# Fitting an antibody to the charged loops of MJ0206

This site on MJ0206, an uncharacterized protein from Methanocaldococcus jannaschii, mixes acidic and basic side chains with histidines, tyrosines and prolines. Covering it strips water from polar groups, so a binder has to offer them something in return.

The target sequence: MEFIIKAKGHKNVSATHKTTLEITKEDYLTPTGHCIIGIDADKSMTDFSEEFKEKLRNAKKIIVEIEVEGIKDTIIGEGHKDLILNHPTDMVIRKSNYICPRTLMINANKSAKDINREIVKKLKEGKELIFKIIV

The starting antibody Fv: VH: EVQLVQSGAEVKKPGASVKVSCKASGYVRKSSPAHWVRQAPGQGLEWIGGIILALDTTIYRRKFQGRVTMTADTSTSTVYMELSSLRSEDTAVYYCAREGYDALYYWGQGTLVTVSS VL: DVQVTQSPSSLSASVGDRVTITCRSSQSNLPTNLASITSWYLHKPGKAPQLLIYEASLQASGVPDRFSGSGSGTDFTLTISSLQPEDFATYYCMQLLNLLVTFGQGTKVEIK

Folding the sequences together gives this model.
């Protein structure tokens, strides 16, 4: 089962945060937003069907594929029964096991600092980001 | 670059109410929760509650439930805390804070509220 | 509910001393890795609190390198490697547990 979100890069994307990676529906990014790789996302967790939320909560493996201009990177993490999945603007991938309304998945193998630097370069140019959640 | 500017000091009598404002100048994420924290003389920092604008909800420390109301005006980037039925032990400096990185990253300058007869 | 206890409650130190403050959460049955929700603050009279450390070990912007944090499980530590005159203040740990904020009781660092 897949869910696809389109977002935009921004000149202030640094993708340097050591423990998280985020996309948001908000339309701006300051230099202190080290985990945010995409803004102006077209969808949020409020757009997940109840079936998709339940698959996320029960998933031993969640795959997120990110793509910018044909260059892909893959993030693998886990669901959890306690995932809230209701945040209206933000979606956060966590290397830790911390769960809050923004948490999409936990125990991820990559954070913002770990994604392909060619993707980050294109995101700094404001290119479109495709964010695909596979469960 | 972000400043949280709070309303000025207040002197109140027991039984009155006080409403403190906190306006963000500069850019703060609309999804960033706002919190109120106080320090009474000789005491530590005490969390009062927060308003989670993104979820349109408020959460108050149990001790303050029933006496505190937190509201926000997102068009002016301003949050408010109103504390009612004031007592002398409510004398404190009241701080607003906004979250960043799941921590209290931005802080206001503080507002002294003095409750005396 | 959850209590966060700091140790010591106060200490006296001289400029140049190494200072260590510990923070312990009473709640042990939460998901592991409370580090992701643990932060440290400096507070001086008449000034706003200042974030020093977030996620147990990451320095906030503009915080001097002498401030470091560590810890895991329920136990966390703030270390000041060489105390400076401006570091005499009260220090607080704080945890965001299930969207709720809990402060430690504070540690006052005074000049010896």
């Amino acid at each position: 089962m897949e869910f696809i979100i389109k977002a935009k890069g921004h000149k202030n994307v640094s993708a340097t945060h050591k423990t998280t990676l985020e996309i948001t529906k908000e339309d701006y990014l300051t230099p202190t937003g080290h985990c945010i790789i995409g803004i102006d996302a077209d969808k949020s967790m409020t757009d997940f069907s109840e079936e998709f939320k339940e698959k996320l909560r029960n998933a031993k493996k969640i795959i997120v594929e990110i793509e910018v201009e044909g260059i892909k990177d893959t993030i693998i993490g886990e669901g959890h029964k306690d995932l809230i999945l209701n945040h209206p603007t933000d979606m956060v991938i966590r290397k830790s096991n911390y769960i809050c309304p923004r948490t999409l998945m936990i125990n991820a193998n990559k954070s913002a600092k770990d994604i392909n630097r060619e993707i980050v370069k294109k995101l700094k140019e404001g290119k479109e980001l495709i964010f695909k959640i596979i469960v | 670059e972000v400043q949280l500017v709070q309303s000025g000091a207040e002197v109140k009598k027991p039984g009155a109410s006080v409403k403190v404002s906190c306006k963000a100048s500069g850019y703060v994420r609309k999804s960033s929760p706002a919190h109120w924290v106080r320090q009474a003389p000789g005491q530590g920092l005490e969390w009062i509650g927060g308003i989670i604008l993104a979820l349109d909800t408020t959460i108050y420390r149990r001790k303050f439930q029933g006496r505190v109301t937190m509201t926000a005006d997102t068009s002016t980037s301003t949050v408010y805390m109103e504390l009612s039925s004031l007592r002398s032990e409510d004398t404190a400096v009241y701080y607003c804070a906004r979250e960043g990185y799941d921590a209290l990253y931005y802080w206001g300058q503080g507002t002294l509220v003095t409750v005396s007869s | 509910d959850v209590q966060v206890t700091q140790s010591p409650s106060s200490l006296s130190a001289s400029v140049g001393d190494r200072v260590t403050i510990t923070c312990r959460s009473s709640q042990s049955n939460l998901p592991t890795n409370l580090a992701s929700i643990t932060s440290w603050y400096l507070h001086k009279p008449g000034k706003a609190p200042q974030l020093l450390i977030y996620e147990a070990s990451l320095q906030a912007s503009g915080v001097p390198d002498r401030f470091s944090g560590s810890g895991s499980g329920t136990d966390f530590t703030l270390t000041i490697s060489s105390l400076q005159p401006e570091d005499f203040a009260t220090y607080y740990c704080m945890q965001l547990l299930n969207l709720l904020v809990t402060f430690g009781q504070g540690t006052k660092v005074e000049i010896k």

All structures and outcomes here are computed predictions, not measurements. Numbering is sequential along each chain. Binder residues carry VH or VL, and the rest belong to the target. Each mutant is compared with the working design, the best so far.

## The light chain near T19 and Y98

VL S36 grazes S96 and Y98, while VL E55 hydrogen-bonds to T19. Would VL S36D + VL E55T be expected to raise or lower binding? Lower it, most likely. VL D36 gains a salt bridge to R94 and a hydrogen bond to S96, but VL T55 merely rests against T19. The lost bond, or the cost of burying a new charge, may outweigh the gains.

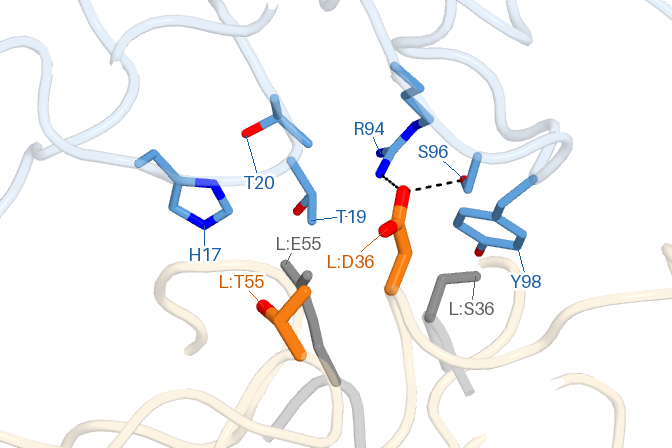
VL S36D + VL E55T near T19, R94, S96 and Y98, with old side chains gray, new ones orange and target residues blue. Throughout, dashed lines are the polar contacts of just the one model drawn; only those that persist from model to model count as bonds in the text.

## CDR-H1 and the acidic patch

VH R29 forms salt bridges with E22, E26 and D90; VH V28 has no steady contact. Does VH V28L + VH R29N deserve priority? No, predicted binding falls sharply. The antibody cannot be placed reliably, plausibly because a short, neutral asparagine cannot bridge those acids.

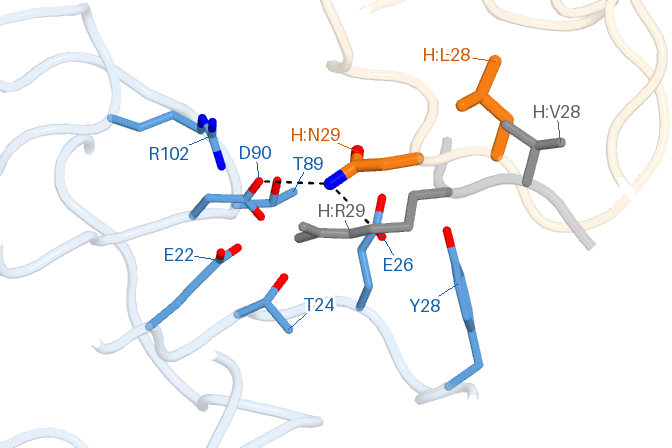
VH V28L + VH R29N near E22, E26 and D90.

VH K30 makes a backbone hydrogen bond to E26, and VL L96 brushes Y98. Would VH K30P + VL L96K be preferred? No, the working design is predicted to bind better. VL K96 hydrogen-bonds to Y98, but the proline loses the E26 bond and VH Y101 lets go of H17 and T32. Either mutation could be responsible.

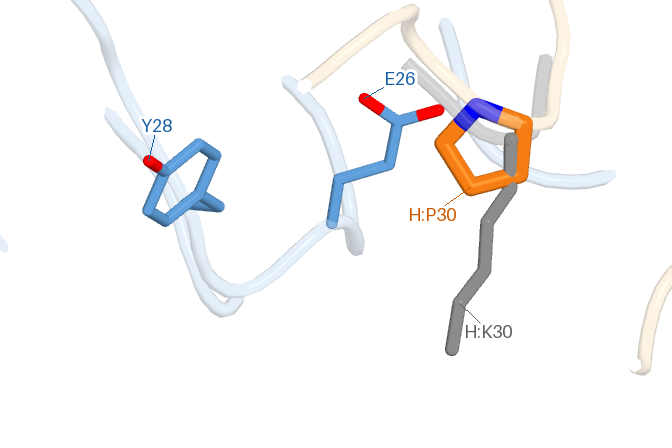
VH K30P beside E26 and Y28.

VH R29K + VH Y105Q replaces the acid-bridging arginine and a tyrosine with no stable target contact. Is it an upgrade? No, it is a predicted downgrade, with no dependable binding geometry. Lysine keeps the charge, so arginine's broad, hydrogen-bonding tip may matter, though the second mutation could also contribute.

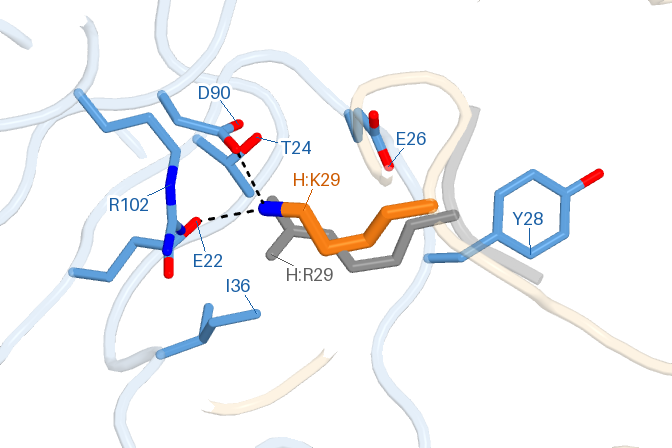
VH R29K near E22, E26 and D90.

## CDR-H3 between H17 and R94

VH Y101 lies against H17 and hydrogen-bonds to the T32 backbone, while VH D102 pairs with R94 and R102. Is it true that VH Y101L + VH D102Y would impair recognition? Yes, severely, according to the prediction. No convincing complex emerges, perhaps because both the hydrogen bond and the negative charge are removed.

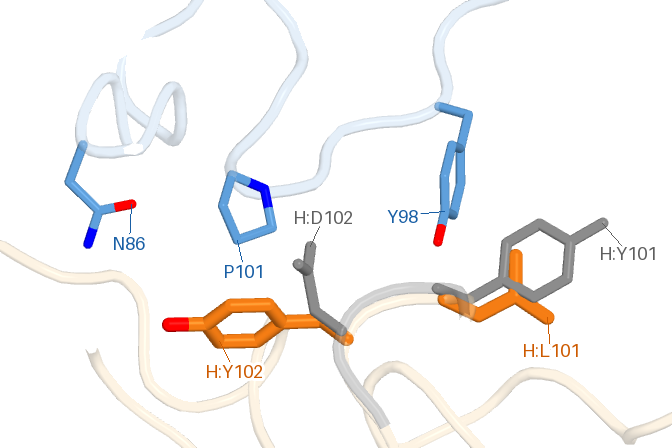
VH Y101L + VH D102Y near target N86, Y98 and P101, with the old binder laid onto the new pose.

How does VH Y101G + VL I37V fare, stripping the ring from beside H17 and shortening a side chain that leans on Y98? Much worse, as modelled, and its placement is uncertain. Lost packing and a floppier loop are both plausible causes.

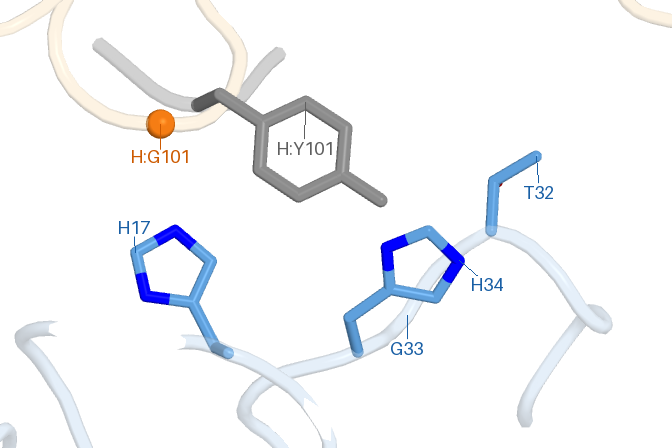
VH Y101G near H17, T32, G33 and H34.

VH Y101E + VL T32S changes that same tyrosine and a threonine that skims N97. Should we expect binding to rise or fall? To rise, most likely, and this becomes the working design. VH E101 both packs against H17 and hydrogen-bonds to it, while VL S32 has no steady partner. Reach and a polar tip may count for more than a ring at VH 101.

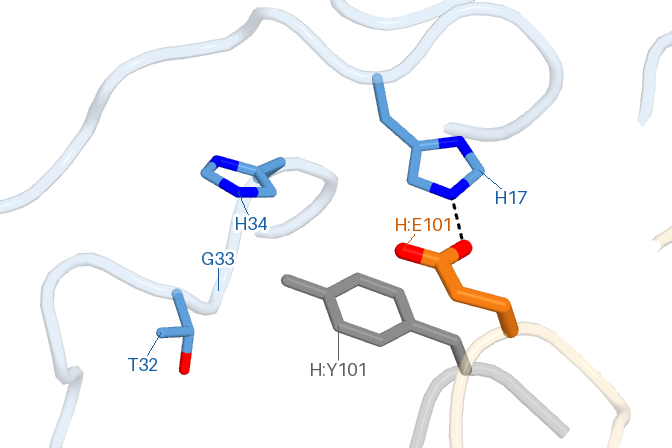
VH Y101E near H17, T32, G33 and H34.

## Around D90, Y98 and H17

VH S31 hydrogen-bonds to D90, and VH A54 sits against P88. Is VH S31W + VH A54F worth prioritizing? No, computed binding drops steeply. There is no trustworthy structure to inspect, but large rings may not fit where these small residues sit.

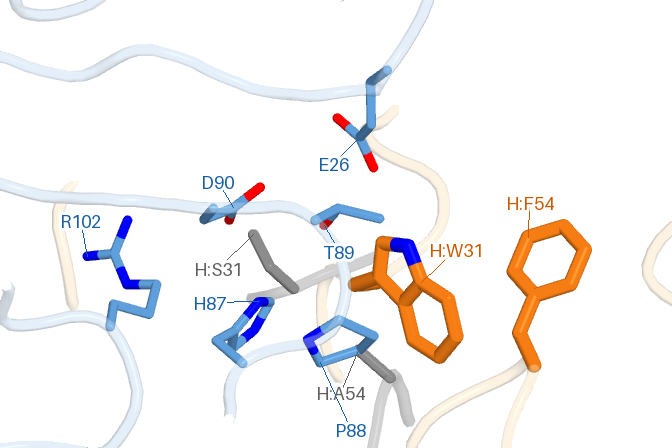
VH S31W + VH A54F near E26, P88 and D90.

VL N98 makes a backbone hydrogen bond to target Y98 and touches target P101; VL P31 has no lasting contact. Would VL P31E + VL N98G be the better choice? No, the working design is predicted to bind far better. The mutant finds no clear pose, and losing a proline while adding a glycine may loosen the loops.

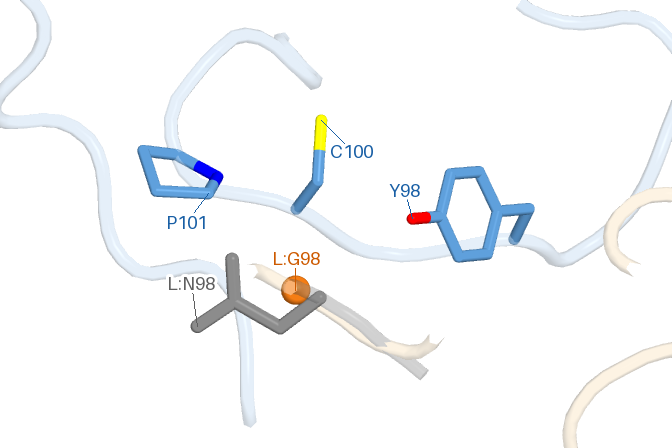
VL N98G near target Y98, C100 and P101.

VH E101 holds H17, and VL L34 rests on I99. Is VH E101S + VL L34I an upgrade? No, it is a large predicted downgrade, without a reliable pose. Serine may be too short to reach H17, and isoleucine's different branching may fit I99 poorly.

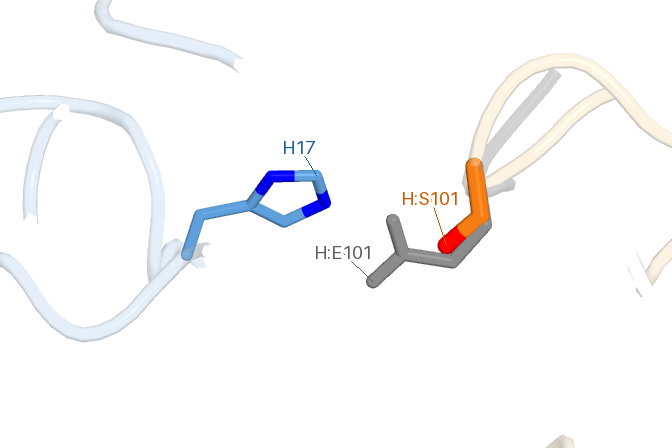
VH E101S beside H17.

## Loop contacts at E26, T32 and Y98

VH K30 now only grazes E26, and VH G100 has no steady contact. Is it true that VH K30P + VH G100H would impair recognition? No, predicted recognition improves, and both mutations are kept. VH H100 packs against T32 and hydrogen-bonds to its backbone, while the proline still just brushes E26. The histidine's foothold is a plausible explanation, though neither mutation is tested alone.

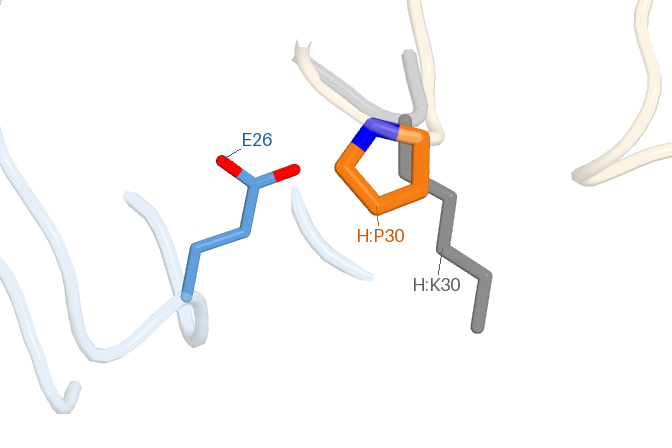
VH K30P beside E26.

VH I52 has no stable target contact, and VL N98 retains its backbone bond to target Y98. How does VH I52D + VL N98G fare? Far better in the prediction, making it the working design. VL G98 keeps the bond, and VH D52 gains no partner. Elsewhere, VH S31 adds a backbone hydrogen bond to target R102, which no longer sits near the like-charged VH R29 but also loses its salt bridge to VH D102. That rearrangement may help, though the contacts do not fully explain the gain. VL N98G also appeared in a much poorer mutant, so its context seems to matter.

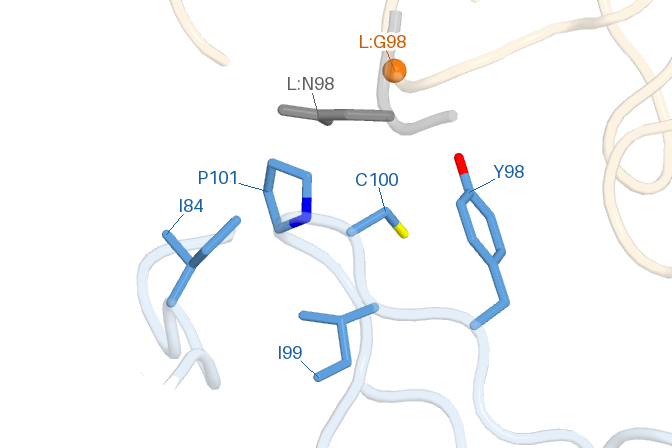
VL N98G near target I84, Y98, I99 and P101.

VH S31 now hydrogen-bonds to E26, D90 and R102, while VH A54 lightly touches H87 and P88. Would VH S31A + VH A54Y be expected to raise or lower binding? Lower it, by a lot. VH Y54 packs along H87, P88 and T89, but VH A31 keeps only the backbone bond to E26, and target R102 is near VH R29 again. The extra packing probably cannot repay the loss of the serine's network.

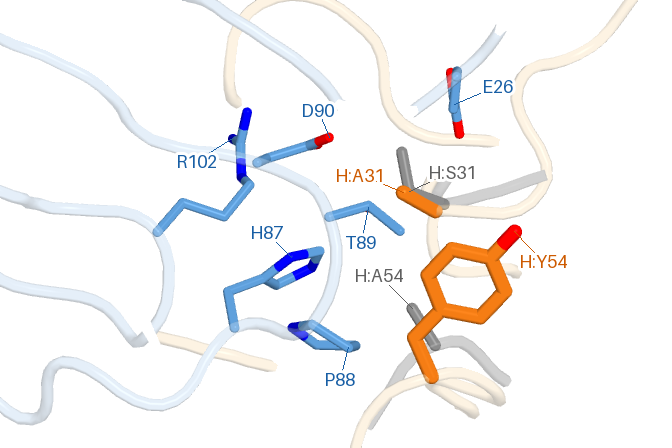
VH S31A + VH A54Y near E26, H87, P88, D90 and R102.

VL N29 has no steady contact, and VL S36 skims S96 and Y98. Should VL N29L + VL S36P get priority? Yes, narrowly: predicted binding rises slightly, and both are kept. VL L29 gains no contact and VL P36 only brushes Y98, so the contacts offer no clear reason.

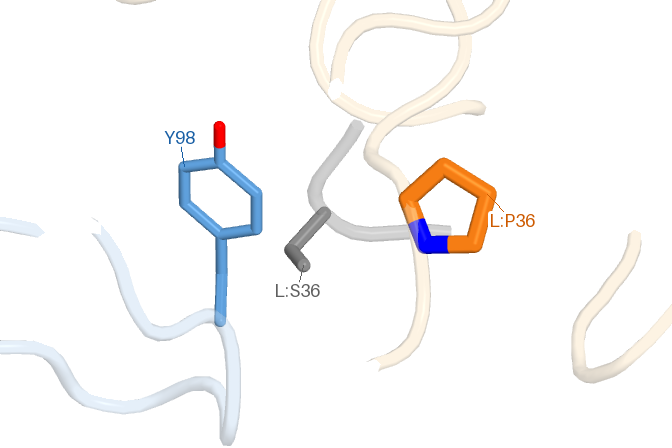
VL S36P beside target Y98, with the old binder laid onto the new pose.

## The whole interface

The best design overall is predicted to bind far better than the start. It carries VH K30P + I52D + G100H + Y101E and VL N29L + T32S + S36P + N98G.

Its sequence: VH: EVQLVQSGAEVKKPGASVKVSCKASGYVRPSSPAHWVRQAPGQGLEWIGGIDLALDTTIYRRKFQGRVTMTADTSTSTVYMELSSLRSEDTAVYYCAREHEDALYYWGQGTLVTVSS VL: DVQVTQSPSSLSASVGDRVTITCRSSQSLLPSNLAPITSWYLHKPGKAPQLLIYEASLQASGVPDRFSGSGSGTDFTLTISSLQPEDFATYYCMQLLGLLVTFGQGTKVEIK

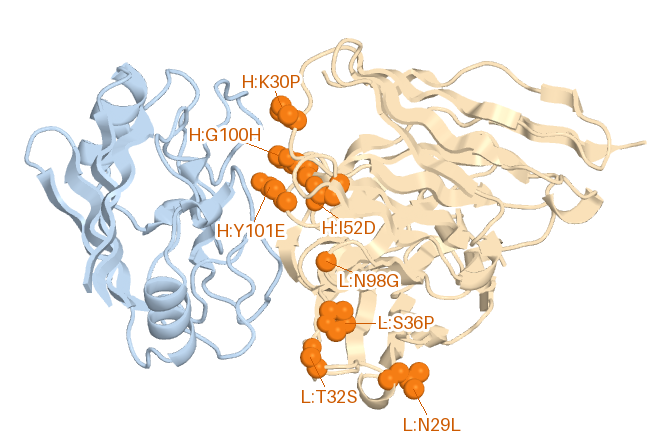
The final complex, with the target pale blue, the binder pale orange and side chains that differ from the start as orange spheres.

The predictions favor a polar network: arginine at VH 29 for E22, E26 and D90, a small hydroxyl at VH 31 for E26 and D90, and an acid at VH 102 for R94. They also favor histidine at VH 100 against T32, a long side chain with a polar tip at VH 101 beside H17 and H34, and glutamate at VL 55 for T19.

Aromatic and aliphatic packing completes the modelled interface, with VH Y27 on Y28 and T30, VH L55 on target P101, VL L34 on I99 and VL I37 on target Y98. VL 98 bonds through its backbone, so glycine can serve there.

Because mutations come in pairs, single-position lessons remain inferences. Still, the predictions argue against replacing VH R29, even with lysine, cutting VH 101 down to a tiny residue, removing the VH S31 hydroxyl or VH D102 charge, or putting a large ring at VH 54.